# Shaping a minibinder against a DUF3127 protein

The target was a DUF3127 domain-containing protein from Capnocytophaga gingivalis, and the sequence used may represent just one domain. The site lay across several strands and their adjoining loops.

Target sequence: MELQGRIKLITPIQEYGANGFRKRELIIVTEEQYPQTISLEFTQGNCELLNGYQPGQVVKVTFDVRGREWTNPQGETKYFNSLVAWRIVNVEAQAQAPVQASTQATPPPPPPAQAPQGGTTFTPQPAVAPSGNDLEDDGLPF

Starting minibinder, 73 residues: SNHMSMEELYALVDKLVEKGAKKLRSKEAIVRYVMKELSYTLIENLDDNDEVIQEAIEIAEAYAEKVLEELAQ

Folding the sequences together gives this model.
Amino acid sequence: MELQGRIKLITPIQEYGANGFRKRELIIVTEEQYPQTISLEFTQGNCELLNGYQPGQVVKVTFDVRGREWTNPQGETKYFNSLVAWRIVNVEAQAQAPVQASTQATPPPPPPAQAPQGGTTFTPQPAVAPSGNDLEDDGLPF
Amino acid sequence: SNHMSMEELYALVDKLVEKGAKKLRSKEAIVRYVMKELSYTLIENLDDNDEVIQEAIEIAEAYAEKVLEELAQ
């Protein structure tokens, strides 16, 4: 899936646990009649994809929708959705305004985010391909 | 009343992933096991903070994928 919008904020990279899970958030505002403020997350090695970007740029972001559920001990179920991005490009419509020449006031908030599964895939195919269908890739309900 | 640090939570998530991977063979099954085992811990120590719950899920997913890849080698 893809969204286009103007970068509002890039959060710092957050690191979690001893096994090096990393996440970073990108906030964009869509340029449409009713603008939407959208949070997308970049995980693991994808966190560095944002290093060349800054607020004010118009970008196209490619992502997957990830859904999860969790049921507490009382039987109440919570649902979580995230937009897990794995590609970002600068939109040509602003190619002629590399604004390096006129940074007058600069409140640049450069906070990064982290990348878990590293958009390496929504498909569980670690290239160690002994035989395809090795993993249970049947639809578990999560 | 006993508080748990985020570092302690992350270590517990990792431990539960390793325990689940002993018998479970898919990432989704391991994460389900981990989050079930964490359920009381999350309520008693960390409030109903949705961000923490989602982070625990994401950490478990990432580590379960890594552990399963290592087992497939």
């Amino acid at each position: 899936m893809e969204l286009q919008g103007r970068i509002k904020l890039i959060t710092p990279i957050q690191e979690y646990g001893a096994n090096g899970f990393r996440k970073r958030e990108l906030i964009i505002v869509t340029e449409e009649q009713y603008p939407q403020t959208i949070s997308l997350e970049f995980t693991q090695g994808n966190c560095e994809l944002l290093n060349g970007y800054q607020p004010g740029q118009v970008v196209k972001v490619t992502f997957d929708v990830r859904g999860r559920e969790w049921t507490n001990p009382q039987g109440e179920t919570k649902y979580f959705n995230s937009l897990v991005a794995w590609r970002i490009v600068n939109v040509e419509a602003q190619a002629q305004a590399p604004v390096q020449a006129s940074t007058q006031a600069t409140p640049p908030p450069p906070p990064p985010a982290q990348a878990p599964q590293g958009g390496t895939t929504f498909t569980p195919q670690p290239a160690v391909a002994p035989s395809g269908n090795d993993l249970e890739d049947d639809g578990l309900p999560f | 009343s006993n508080h748990m640090s985020m570092e302690e939570l992350y270590a517990l998530v990792d431990k539960l992933v390793e325990k689940g991977a002993k018998k479970l063979r898919s990432k989704e099954a391991i994460v389900r096991y981990v989050m079930k085992e964490l359920s009381y811990t999350l309520i008693e120590n960390l409030d109903d903070n949705d961000e923490v719950i989602q982070e625990a899920i994401e950490i478990a997913e990432a580590y379960a994928e890594k552990v399963l890849e290592e087992l497939a080698q």

Every structure and binding effect described here was computed rather than measured.

On the target, Tyr16, Asn19 and Phe21 formed one patch, Lys23, Arg66 and Arg68 a basic cluster, and Trp70, Pro73, Lys78 and Phe80 another patch. The binder met them mainly with its second and third helices. Each candidate was made by mutating the incumbent, the best binder so far, and was compared with it.

## Helix 3 and the target's strands

The first candidate, I57F, scored above the starting design. In helix 3, isoleucine had rested against the target's Arg68 and Phe80. Phenylalanine also reached Trp70, suggesting that a broad ring suited this aromatic surface. The pose shifted, and binder Glu58 lost its salt bridge to target Arg68. This candidate became the incumbent.

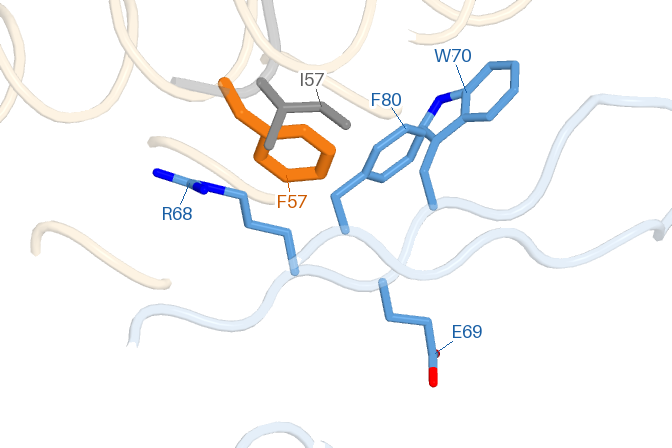
I57F beside target Arg68, Trp70 and Phe80, with the old side chain in gray, the new one in orange and target residues in blue. Here and below, any dashes link polar atoms that lie close in one sampled model; the description keeps to bonds found in a majority of the models.

E51K was predicted to be tolerated but brought no gain, and the incumbent stayed. Neither glutamate nor lysine at this helix 3 position made a lasting contact with the target, which probably explained why reversing the charge mattered so little.

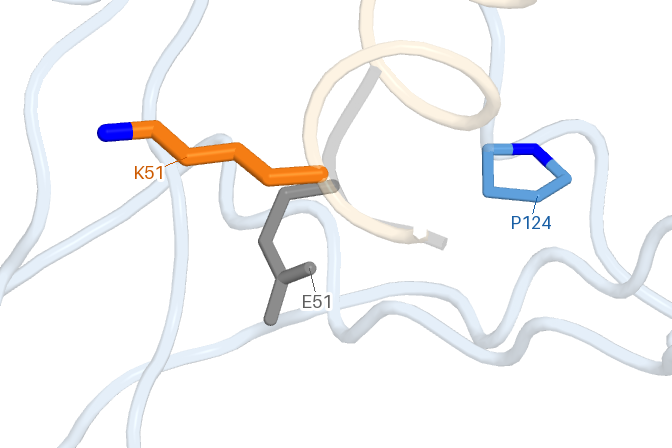
E51K, shown with target Pro124.

E58D was superior by the score and was carried forward. Glutamate in helix 3 had touched the target's Phe21 and paired with Lys23. Aspartate, one methylene shorter, added salt bridges to target Arg66 and Arg68 and a hydrogen bond to Tyr16, though it remained near the like-charged Glu41. Binder Gln54 also gained hydrogen bonds to target Arg68, while binder Phe57 left target Phe80. The shorter side chain apparently placed the same charge more centrally in the basic cluster.

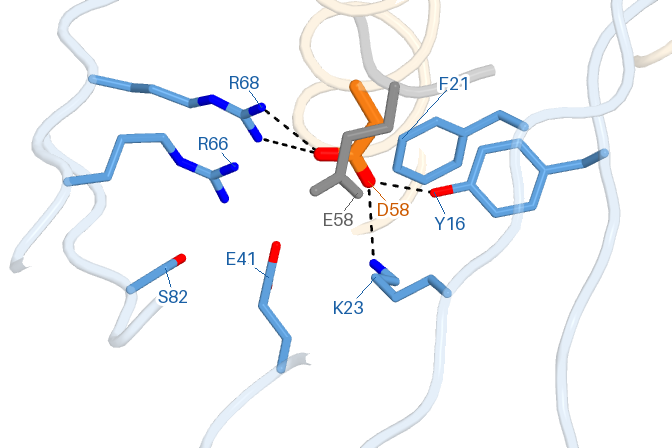
E58D among target Tyr16, Phe21, Lys23, Glu41, Arg66 and Arg68.

## Around the target's loops

S39T+I43H, both in helix 2, scored about level with the incumbent and was set aside. Serine had touched target Pro73, whereas threonine also reached Asn72 and hydrogen-bonded to Trp70. Histidine gave up isoleucine's contacts with target Asn72 and Pro73. The gains and losses may have cancelled.

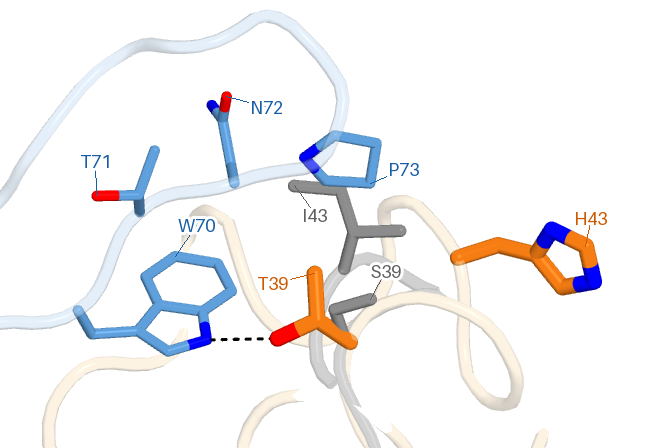
S39T+I43H near target Trp70, Asn72 and Pro73, with the old binder overlaid on the new pose.

I43H+I59Y was predicted to be advantageous and became the incumbent. Here histidine kept the contact with target Pro73 and exchanged Asn72 for a hydrogen bond to Gln74. In helix 3, tyrosine lay against target Tyr16 and Gly17 as isoleucine had, perhaps covering them more fully. Binder Asp48 also gained a hydrogen bond to target Asn72. Neither mutation was tested alone, so the credit belonged to the pair.

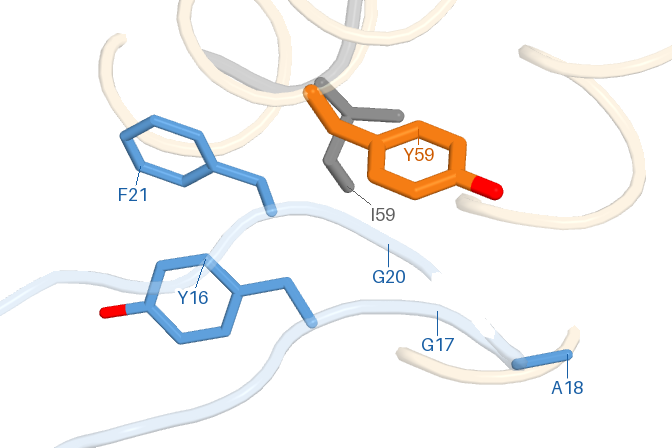
I59Y beside target Tyr16, Gly17 and Phe21.

With A62F, the candidate scored below the incumbent. Alanine in helix 3 had touched only target Phe21, while phenylalanine spread to Asn19, Gly20 and Gln44 as well. Elsewhere, binder His43 lost its hydrogen bond to target Gln74. The extra contact did not help, possibly because the ring was too bulky for the helix to sit comfortably.

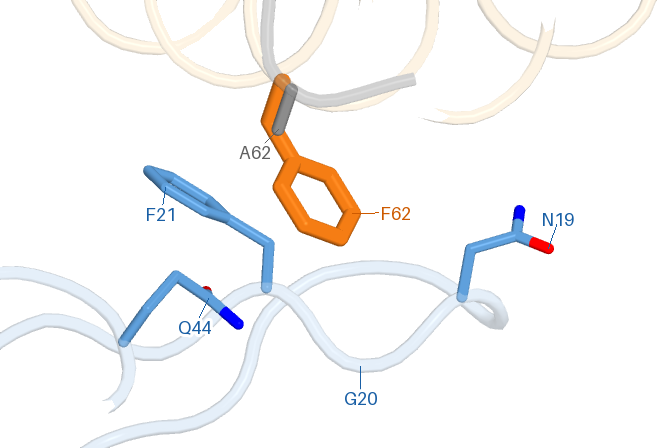
A62F with target Asn19, Gly20, Phe21 and Gln44.

D48A was inferior by the score and was dropped. From the loop between helices 2 and 3, aspartate had leaned on target Trp70, hydrogen-bonded to Asn72 and made a backbone hydrogen bond with Lys78. Alanine held none of these contacts. That anchoring seemed to outweigh any repulsion between the aspartate and nearby target Glu76.

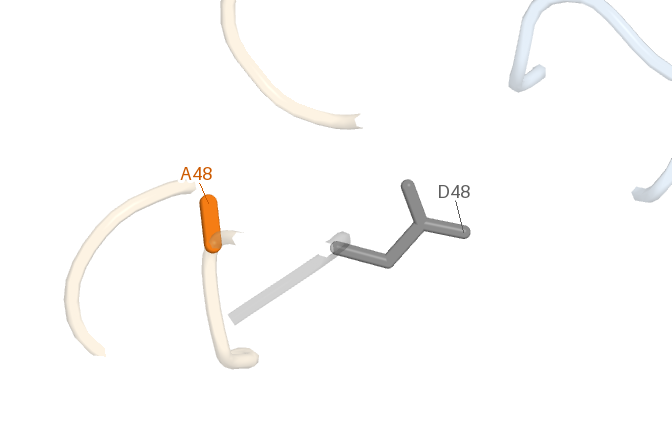
D48A, with the old binder overlaid on the new pose and no target residue near enough to draw.

## The basic cluster and the tryptophan patch

F57Y+D58Y was predicted to be severely damaging. Binder Tyr57 stayed on target Arg68 but traded Trp70 for Glu69, hydrogen-bonding to its backbone. Binder Tyr58 touched target Phe21 and Glu41 and bonded to Ser82, but the salt bridges to Lys23, Arg66 and Arg68 disappeared. Losing that charge was a plausible cause, although the two mutations could not be separated.

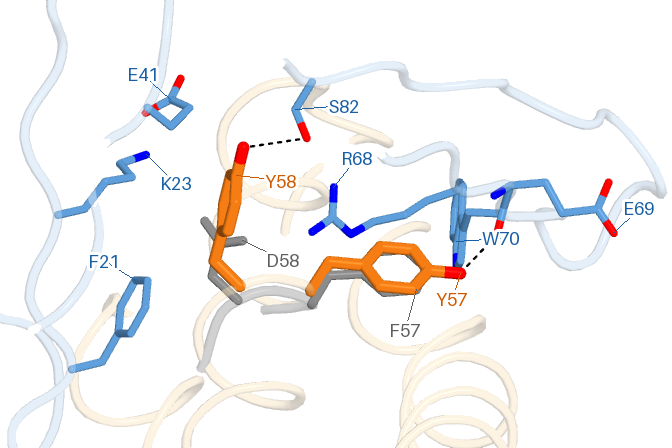
F57Y+D58Y among target Phe21, Lys23, Glu41, Arg68, Glu69, Trp70 and Ser82.

L42H+D50N scored far below the incumbent. In helix 2, leucine had lain against target Trp70, and the more polar histidine found no stable partner. In helix 3, asparagine stayed on target Phe80 but reduced aspartate's salt bridge with Lys78 to a hydrogen bond. Either the lost hydrophobic contact or the lost charge pair could have contributed.

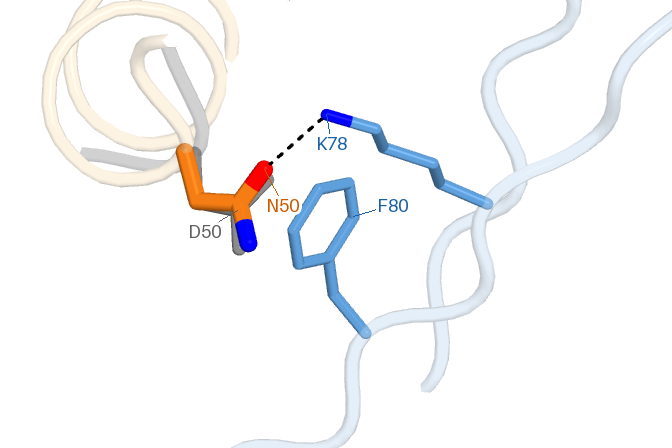
D50N beside target Lys78 and Phe80.

By the score, L42F+F57R was far inferior. No reliable binding pose emerged, so the new contacts were unknown. Both original side chains had touched target Trp70, and binder Phe57 had also met target Arg68. Crowding the tryptophan or bringing a positive charge to the basic cluster might have been responsible, but both ideas remained conjecture.

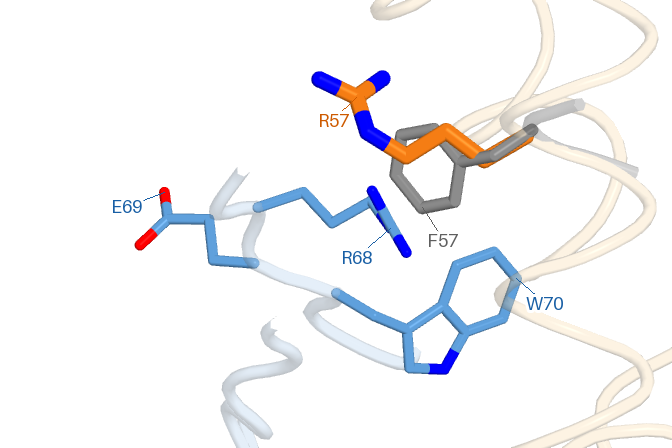
F57R with target Arg68, Glu69 and Trp70.

## The aromatic patches and their polar neighbours

L46F+E55L scored above the incumbent and replaced it. Position 46 in binder helix 2 had no persistent target contact before or after. In helix 3, glutamate had only grazed target Tyr16, whereas leucine settled against it, as nonpolar side chains readily do on aromatic rings. Binder Ser39 also left target Trp70 and bonded to the backbone of Thr71. The leucine offered the more visible explanation, but an indirect effect of the phenylalanine could not be excluded.

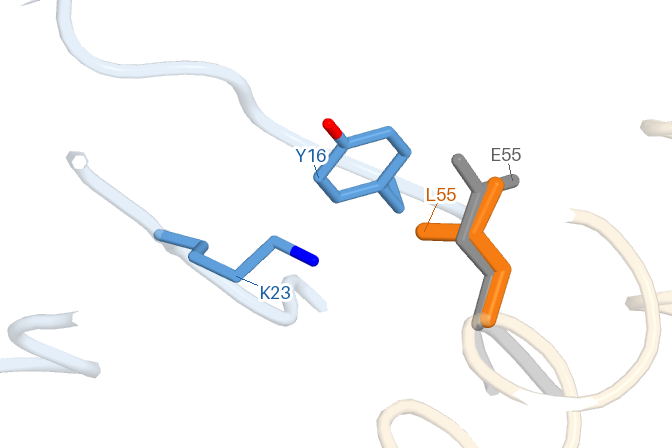
E55L beside target Tyr16 and Lys23.

The prediction for D48L+E61L was that it would be strongly damaging. Leucine in the binder's loop kept the contact with target Trp70 and the backbone bond to Lys78, but lost Asn72. In helix 3, binder Glu61's salt bridge to target Arg68 gave way to a leucine resting on Arg66. Each mutation removed a polar interaction, and nonpolar contact appeared to be a poor substitute.

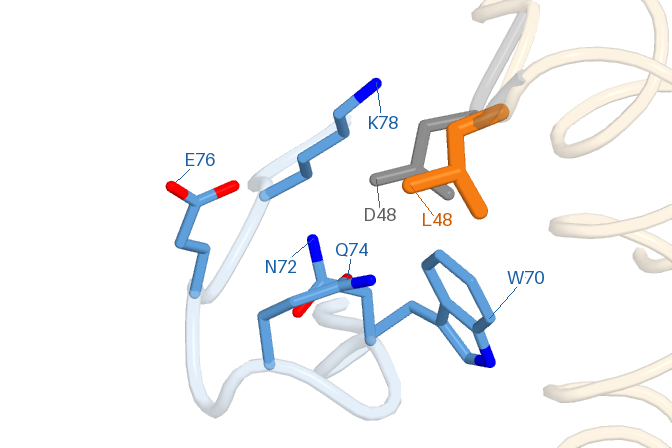
D48L among target Trp70, Asn72, Glu76 and Lys78.

D50L+F57Y scored below the incumbent. Leucine still touched target Lys78 but lacked aspartate's salt bridge and its contact with Phe80. Tyrosine kept target Arg68 while moving from Trp70 to Phe80, and binder Gln54 lost its hydrogen bonds to that arginine. Both candidates with tyrosine here had thus lost the ring's tryptophan contact, but both also lacked an acid, leaving the blame uncertain.

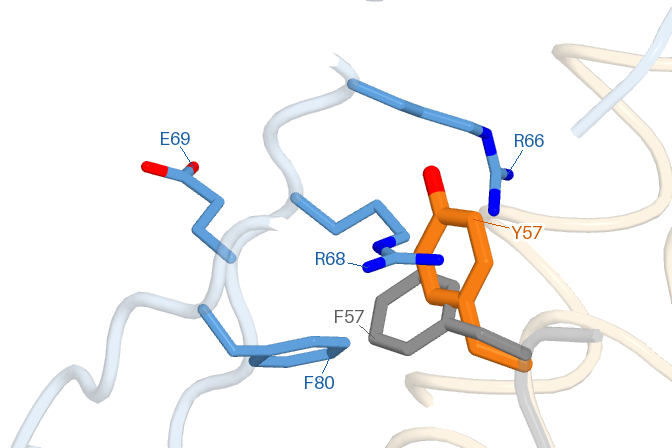
F57Y near target Arg66, Arg68, Glu69 and Phe80, with the old binder overlaid on the new pose.

L42V left the score essentially unchanged and was not kept. The pose shifted and binder Ser39 lost its bond to target Thr71, yet valine touched target Trp70 just as leucine had. A smaller hydrophobic side chain seemed sufficient at this point in helix 2.

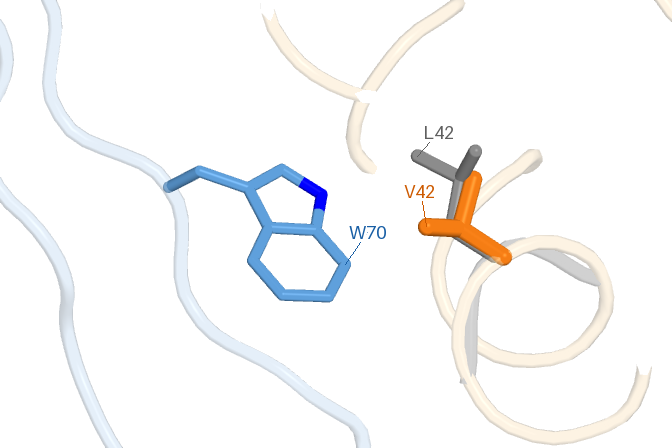
L42V beside target Trp70, with the old binder overlaid on the new pose.

D14E+Q54M was predicted to be tolerated, without displacing the incumbent. In helix 1, glutamate preserved aspartate's hydrogen bond to target Asn19, although binder Tyr59 lost hold of that residue. In helix 3, methionine retained the contact with target Phe80 and the backbone bond to Arg68. It lay along the arginine in place of glutamine's side-chain hydrogen bond, perhaps an even exchange.

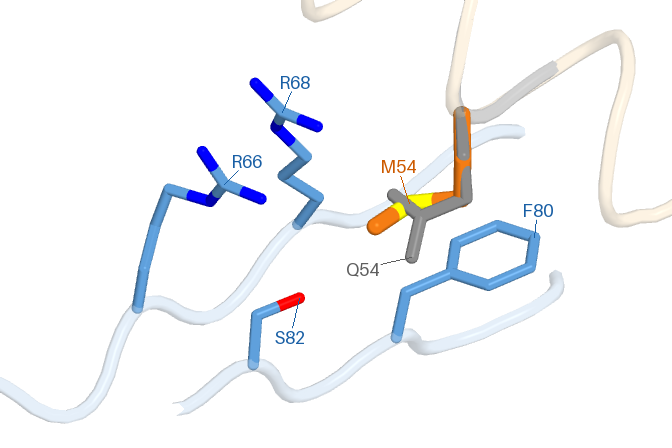
Q54M near target Arg66, Arg68, Phe80 and Ser82, with the old binder overlaid on the new pose.

I53L scored on a par with the incumbent, which remained in place. Both isomers reached from helix 3 to target Trp70 and Phe80, suggesting that the position of the branch mattered little.

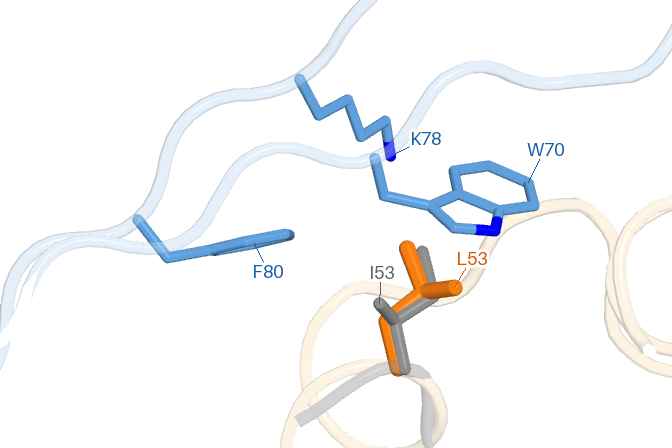
I53L with target Trp70, Lys78 and Phe80.

I53M+L55W was greatly inferior by the score. Methionine kept isoleucine's contacts with target Trp70 and Phe80 and added Lys78, while tryptophan took leucine's place on target Tyr16. Binder Gln54 lost its backbone bond to target Arg68, and binder Asp48 fitted less closely against target Asn72, but other contacts formed. These changes did not clearly explain so large a fall, though excess bulk was one possibility.

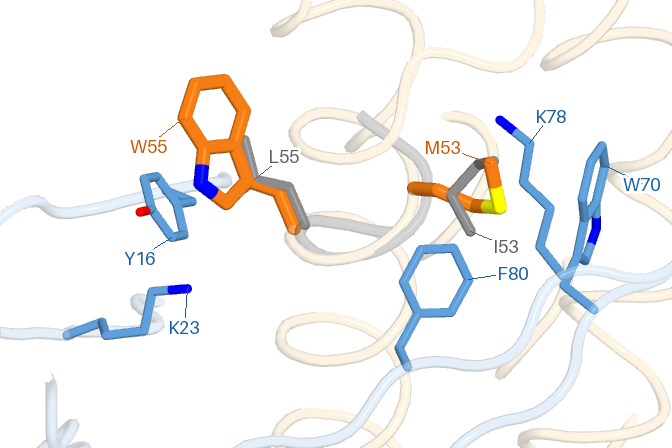
I53M+L55W among target Tyr16, Lys23, Trp70, Lys78 and Phe80.

## The whole interface

The best design was the incumbent established by L46F+E55L. It carried I43H+L46F+E55L+I57F+E58D+I59Y, scored far above the start and had a confidently predicted interface.

Final sequence: SNHMSMEELYALVDKLVEKGAKKLRSKEAIVRYVMKELSYTLHENFDDNDEVIQLAFDYAEAYAEKVLEELAQ

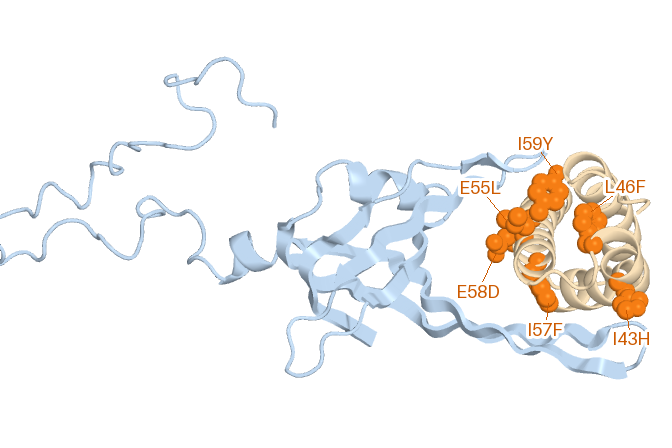
The final complex, with the target in pale blue, the binder in pale orange and the side chains that differ from the start as orange spheres.

The predictions favored a binder that met the target's positive charges with acids. The clearest case was binder Asp58, which engaged target Lys23, Arg66 and Arg68 and outscored glutamate. Binder Asp50 and Glu61 paired with target Lys78 and Arg68 respectively, although the evidence for keeping them came only from double mutations. Binder Asp48 anchored the loop to target Trp70, Asn72 and Lys78.

On the aromatic patches, the predictions favored well-fitted hydrophobic side chains. Target Trp70 was best served by phenylalanine at binder position 57, supported by leucine or valine at 42 and isoleucine or leucine at 53. Target Tyr16 was covered by binder Leu55 and Tyr59, each introduced as half of a pair, while a small alanine at binder position 62 sufficed against target Phe21.

The predictions argued against phenylalanine at binder position 62 and alanine at 48. They also disfavored combinations that removed interface acids, replaced the binder's Phe57 with tyrosine or arginine, or put methionine at 53 together with tryptophan at 55.